Our target was the peptide methionine sulfoxide reductase MsrA from Erwinia tasmaniensis: MATEYAIIAGGCFWCTEAVFKQIHGVVSVESGYIGGHTENPTYKQVCGGDTGHAEAIRIGFDPEKVSFGDLLDISFATHDPTQLNRQGNDIGTQYRSAIFPVSEEQLEEAKMAIARAQSEHNDAIVTTIEAHSTWYPAEDYHQDYWAGEGQGNRYCLAVIPPKLQKLHKRFAAYTAPE

Our starting design was a minibinder of 74 residues: MSDEELFYITFQVLKAKPPHPSFPDESEEEIEELIKKLARNRVELYKANPEALKEFVEFGKEMVKILEEEERNR

Here is the predicted structure of the unmutated complex.
Amino acid sequence: MATEYAIIAGGCFWCTEAVFKQIHGVVSVESGYIGGHTENPTYKQVCGGDTGHAEAIRIGFDPEKVSFGDLLDISFATHDPTQLNRQGNDIGTQYRSAIFPVSEEQLEEAKMAIARAQSEHNDAIVTTIEAHSTWYPAEDYHQDYWAGEGQGNRYCLAVIPPKLQKLHKRFAAYTAPE
Amino acid sequence: MSDEELFYITFQVLKAKPPHPSFPDESEEEIEELIKKLARNRVELYKANPEALKEFVEFGKEMVKILEEEERNR
């Protein structure tokens, strides 16, 4: 019925996209850039690490099938939110863990989700809650990357399947049959 | 590990990660020079973060081993 949108970051958006594309109630996942100072950024510019943008996804979801809080719990379970300005081997501010609430309700849910996730980590969660700003869709070849060309990418093969395995083990009730 | 070895590993991993479709207008030589520039920057970030460096070296050595084995078996 009514689609709600969420914008979250947790490392390379190819990885994040792959996770959320499998969630029941998610109707769209778009990779993009947000939170920086460069207008109309390109992937090449963002890779330089000095645009201030995060690699992020914009999730369209049916709130009657999956909540924003559930999406955040899944996000925190499928990346390491204690790594400042990196995700695993991807180092740089573009790979930061971040949440970009689009409403006051999402802001409060983000605070609660961080609090829930903190109990599972000995190190402090460093995920930022950042003001909503202009969303910049990434270039078309980034969209659905894991579903297509990413299946032949050796780096993706090393990084993405373990995240999907964790998703399926812990959040089986939320995954659509594929 | 030497700076040269760290650069080599970083370069090989970055070359495998960003597929060349991201740079459709650049020649093979231009793409290689860009990846070298990105690798130099990333090496400096790893050197400033010992935890990240340790994790990357473990991952990167294994990745390079796989990539080199695949090249030998072509």

Let's look at the site. The binder's first helix met target D90, Y95, N153 and Y155, and the following loop lay against target K44 and Y141. Its second helix ran past target C47 and I91, and its third stretched from target R86 and N89 to R154. Everything said here about binding comes from computed structures and outcomes, with nothing measured. Each mutant was made from the best design so far, which we'll call the template.

The first mutant carried I31V, L34H and N41Q, and its predicted binding strength was higher than the starting design's. Binder position 31 made no steady contact either way, and H34 rested on target K44 as the leucine had. The longer Q41 reached the backbone of target G48 with a new hydrogen bond, while binder R42 left target D90, I91 and Y95 to bond to the backbone of C47. Those backbone bonds may have helped, though no replacement was isolated. This became the template.

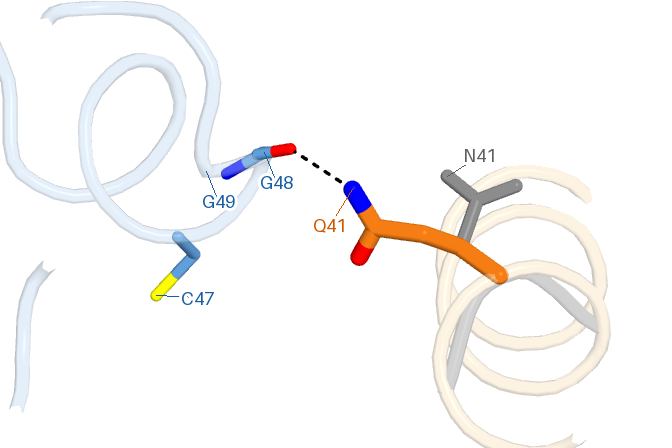
N41Q beside target C47, G48 and G49, with the old side chain gray, the new one orange and target residues blue. The close-ups each come from a single predicted structure, whose polar contacts are dashed; only those that persist from model to model count as bonds in the text.

With S22A, F59H and I66Y, the modelled complex seemed far more loosely bound. In the template, S22 had only grazed target K44, I66 had leaned on target R154, and F59 had nestled among target N89, Y155, A158 and V159. The mutant could not be placed reliably, leaving no new contacts to interpret.

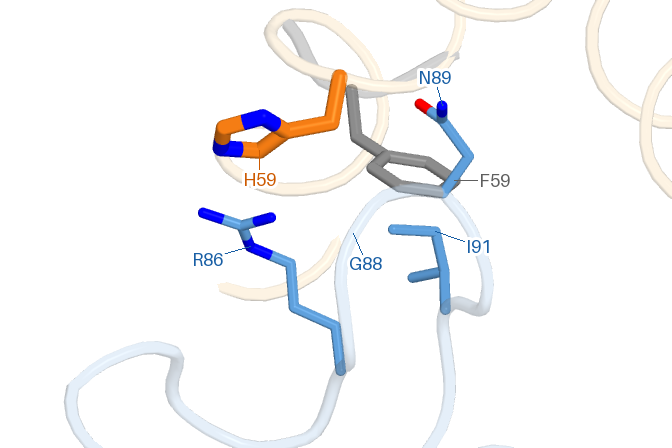
F59H near target R86, G88, N89 and I91, with the old binder laid onto the new pose.

H34W, E51Y and I66G made for an essentially unchanged binder in the prediction. The larger W34 touched target C47 as well as K44, but Y51 gave up a salt bridge to target R86, and G66 lost most contact with target R154. Gains and losses may have cancelled, and the template stayed.

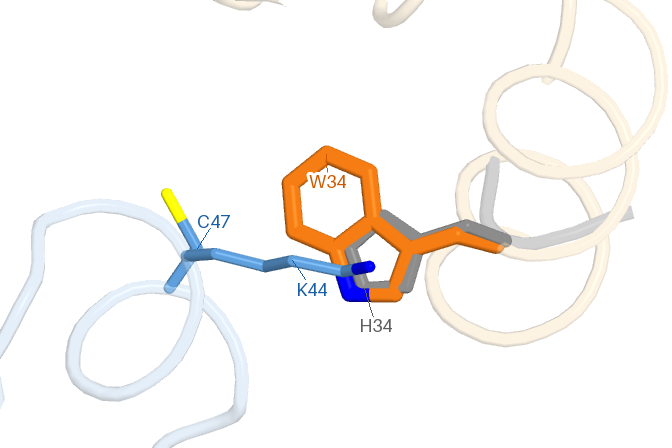
H34W with target K44 and C47.

With F23Q, H34T and F56T in place, the target was predicted to be engaged about as well as by the template. Binder positions 23 and 34 largely let go of target K44, and position 56 of target N89. These rings seemed dispensable, unless new contacts from binder K17 and P19 to target W14 compensated. Nothing was carried forward.

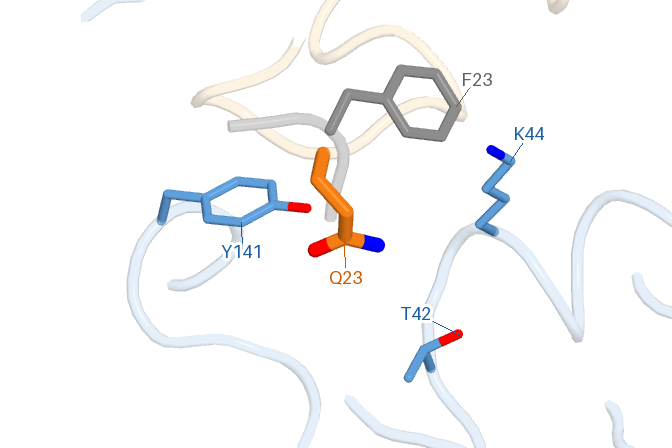
F23Q with target T42, K44 and Y141.

Together, Q41T, F59H and M63W sharply decreased the binder's predicted affinity. The old residues had supplied the bond to target G48, the packing around target Y155 and a contact with target R154, respectively. No trustworthy pose emerged. F59H had now appeared in both large losses, though never alone.

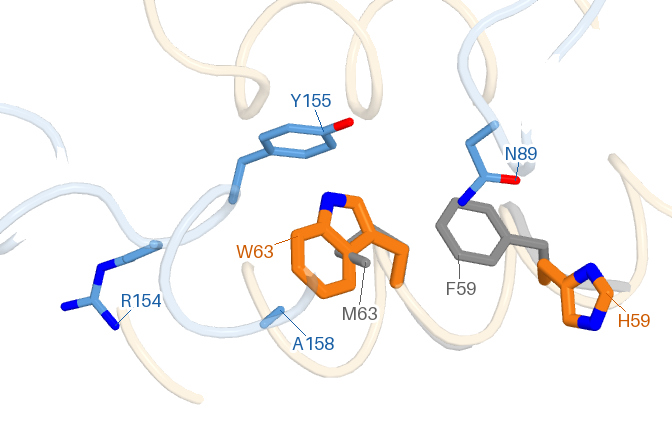
F59H and M63W near target N89, R154, Y155 and A158, with the old binder laid onto the new pose.

Computed binding strength for the R42K mutant was lower than for the template. On the second helix, arginine had bonded to the backbone of target C47, whereas lysine turned to that of target I91. Binder Q41 also lost its bond to target G48. The charge was the same, so arginine's reach and branched hydrogen-bonding tip probably mattered.

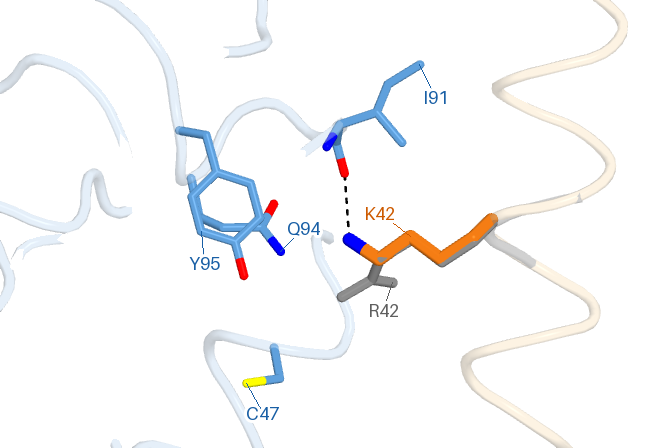
R42K with target C47, I91, Q94 and Y95.

With S22L, the modelled complex seemed slightly more tightly bound. This serine in the binder's loop had scarcely reached target K44, but leucine settled against target Y43, Y141 and H142. A nonpolar side chain plausibly suited those rings by covering their surfaces. This mutant became the template.

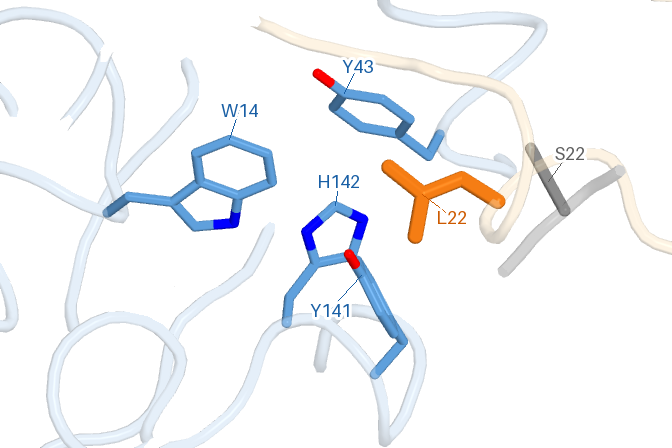
S22L among target W14, Y43, Y141 and H142, with the old binder laid onto the new pose.

L22A, R42K and Y46L made for a slightly worse predicted binder. A22 kept target Y43 and Y141 and added a backbone hydrogen bond to the latter, but lost target H142. L46 still touched target I91, without tyrosine's bond to the backbone of target N89. K42 left target C47 and bonded to that same N89 backbone, perhaps softening the loss.

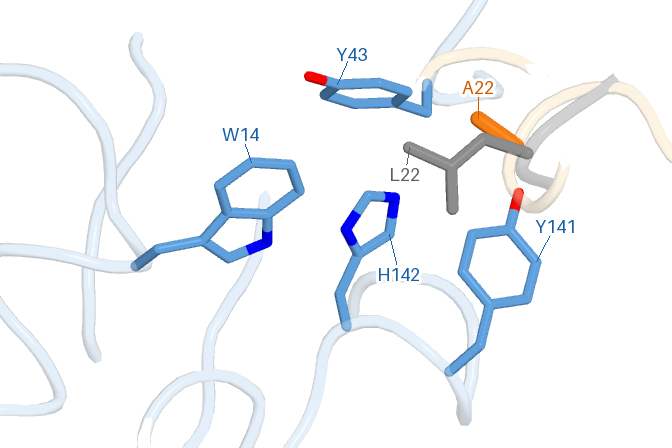
L22A among target W14, Y43, Y141 and H142.

With R42L, E55Y and F59M in place, the target was engaged far worse in the prediction. The original side chains had provided the bond to target C47, polar links to target Q83 and R86, and an aromatic ring against target Y155. Without a dependable pose, we cannot say which loss mattered most.

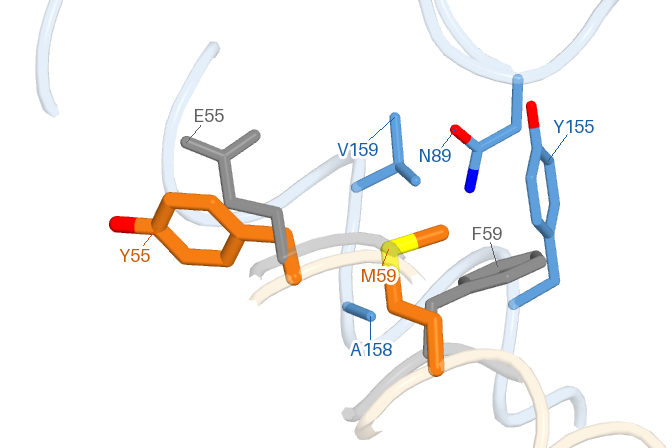
F59M and E55Y with target N89, Y155, A158 and V159, the old binder overlaid on the new pose.

The replacements F23Y, H34Y and F59Q greatly decreased expected affinity. Y23 drew back from target K44, while Y34 added a bond to its backbone. Q59 hydrogen-bonded to target N89 but abandoned target Y155, A158 and V159. The new polar bonds were probably poor payment for uncovering that nonpolar patch.

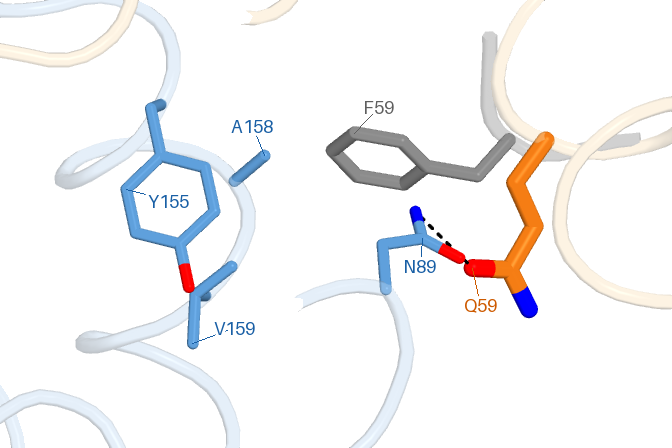
F59Q with target N89, Y155, A158 and V159.

Predicted binding strength for Y46L alone was lower than for the template. Leucine preserved the packing against target I91 but had no hydroxyl to offer the backbone of target N89, suggesting that this bond counted. Notice that Y46L and R42K each cost more alone than they had together with L22A, so the effects did not simply add.

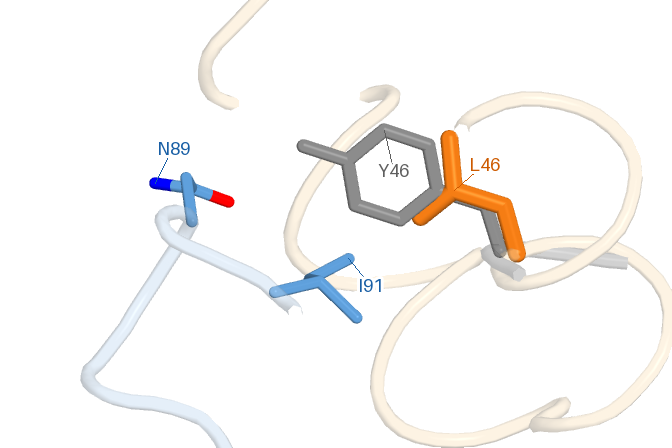
Y46L with target N89 and I91.

With F59H alone, the modelled complex seemed far more loosely bound, and the binder had no reliable placement. This replacement could therefore have accounted for both earlier losses that included it. Histidine is smaller and more polar than phenylalanine, and presumably covered target Y155, A158 and V159 poorly.

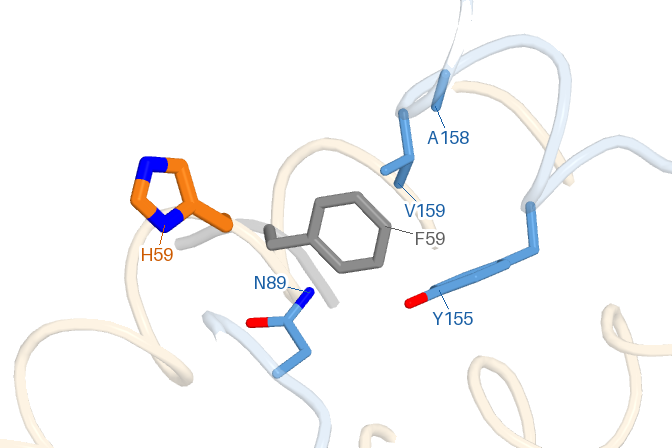
F59H with target N89, Y155, A158 and V159.

Y46I, A52D and F59S made for a worse binder in the prediction. I46 kept target I91 but lost the bond to target N89, and D52 turned a packing contact with target R86 into a salt bridge. S59 bonded to target N89 and left the nonpolar patch. The salt bridge, or binder A16's new contacts with target R154 and Y155, may explain why this loss was milder than the others involving F59.

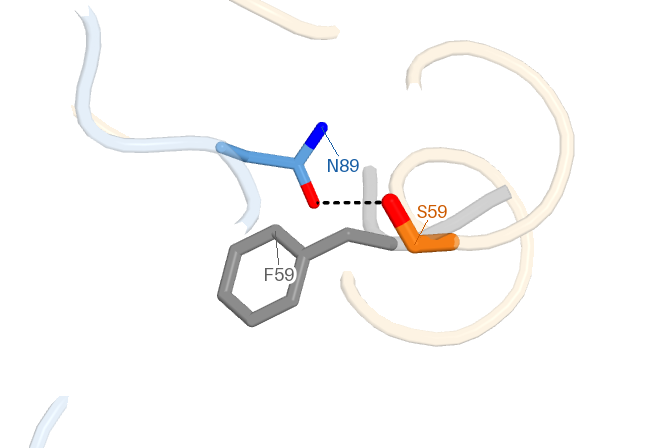
F59S beside target N89, with the old binder laid onto the new pose.

With V13Y, R42I and L45V in place, predicted engagement of the target was far worse. Binder V13 had rested on target Y155, R42 had bonded to target C47, and L45 had lain against target I91. A bulky tyrosine might have crowded the interface, but the pose was too uncertain to tell.

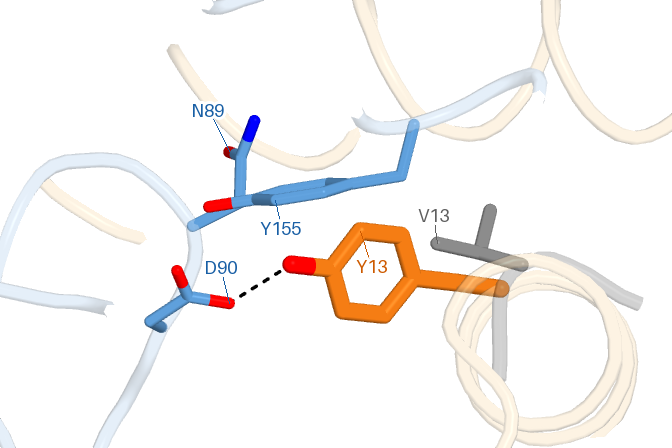
V13Y with target N89, D90 and Y155.

Within the binder's loop, E26W decreased computed affinity. Glutamate had formed a salt bridge with target K44, while tryptophan merely lay against it. Hydrogen bonds from binder R42 and F56 also disappeared. Pairing the lysine's charge seemed more useful here than adding bulk.

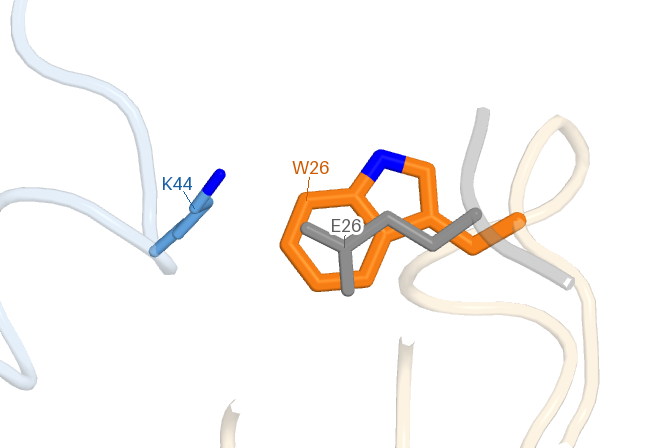
E26W beside target K44.

Predicted binding strength for the mutant with F7Y, P18L and K54E was higher than for the template. Binder positions 7 and 54 had no lasting target contact before or after. In the loop, P18 had only brushed target W14 and N153, whereas L18 packed against target Y43. Binder L22 gained target W14 while losing H142, and binder K17 gained bonds to target Y95 and N153. The contacts point toward P18L, but it was not tested alone. All three replacements entered the template.

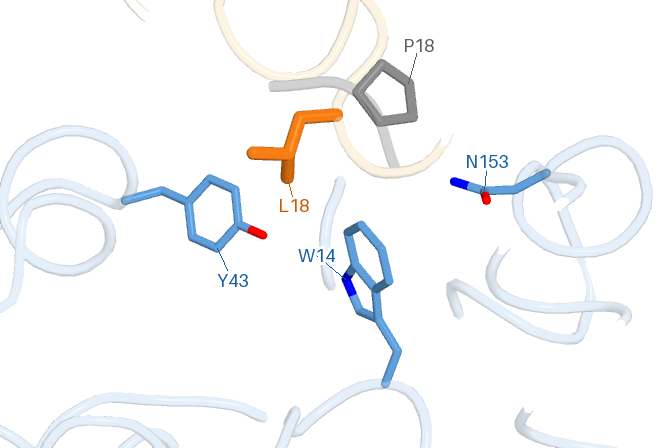
P18L with target W14, Y43 and N153.

With K17R, P19T and E55T, the modelled complex seemed more loosely bound. R17 kept the salt bridge to target D90 but lost lysine's contacts with target W14 and Y95, perhaps because its broader tip fitted less well. Binder position 19 remained marginal, and the neutral T55 gave up the salt bridge to target R86. Either loss could have contributed, and the template stayed.

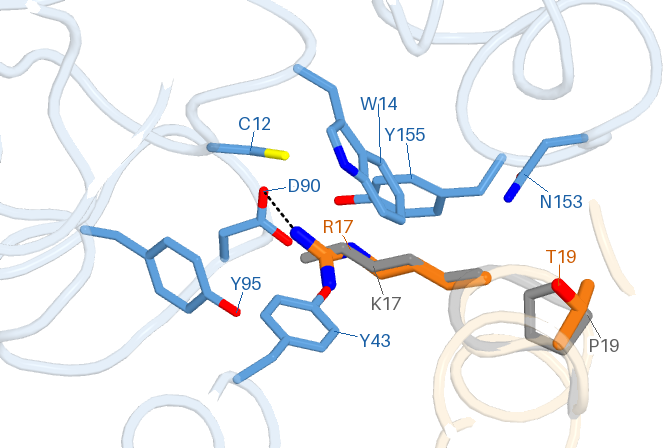
K17R and P19T with target W14, D90, Y95, N153 and Y155.

The best design overall thus carried F7Y, P18L, S22L, I31V, L34H, N41Q and K54E. Its interface was modelled with confidence, and it was predicted to bind far better than the start: MSDEELYYITFQVLKAKLPHPLFPDESEEEVEEHIKKLARQRVELYKANPEALEEFVEFGKEMVKILEEEERNR

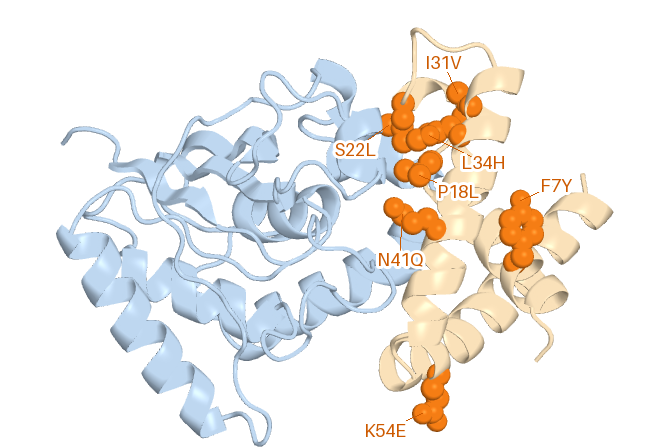
The final complex, with the target pale blue, the binder pale orange and side chains that differ from the start as orange spheres.

So what did this target want from a binder? Most clearly, the predictions favored phenylalanine at binder position 59, against target Y155, A158 and V159; every mutant that replaced it fared worse. They favored R42 and Y46, bonding to the target backbone at C47 and N89, and an acidic residue at 26, opposite target K44. Leucine at 22 brought a slight gain among the target's aromatic rings. Binder L18, Q41, K17 and E55 also looked useful, though only on the evidence of combined replacements, while positions 23, 34, 56 and 66 seemed more tolerant. The predictions argued against putting a polar residue on the nonpolar patch, and against trading a well-placed hydrogen bond or salt bridge for packing alone.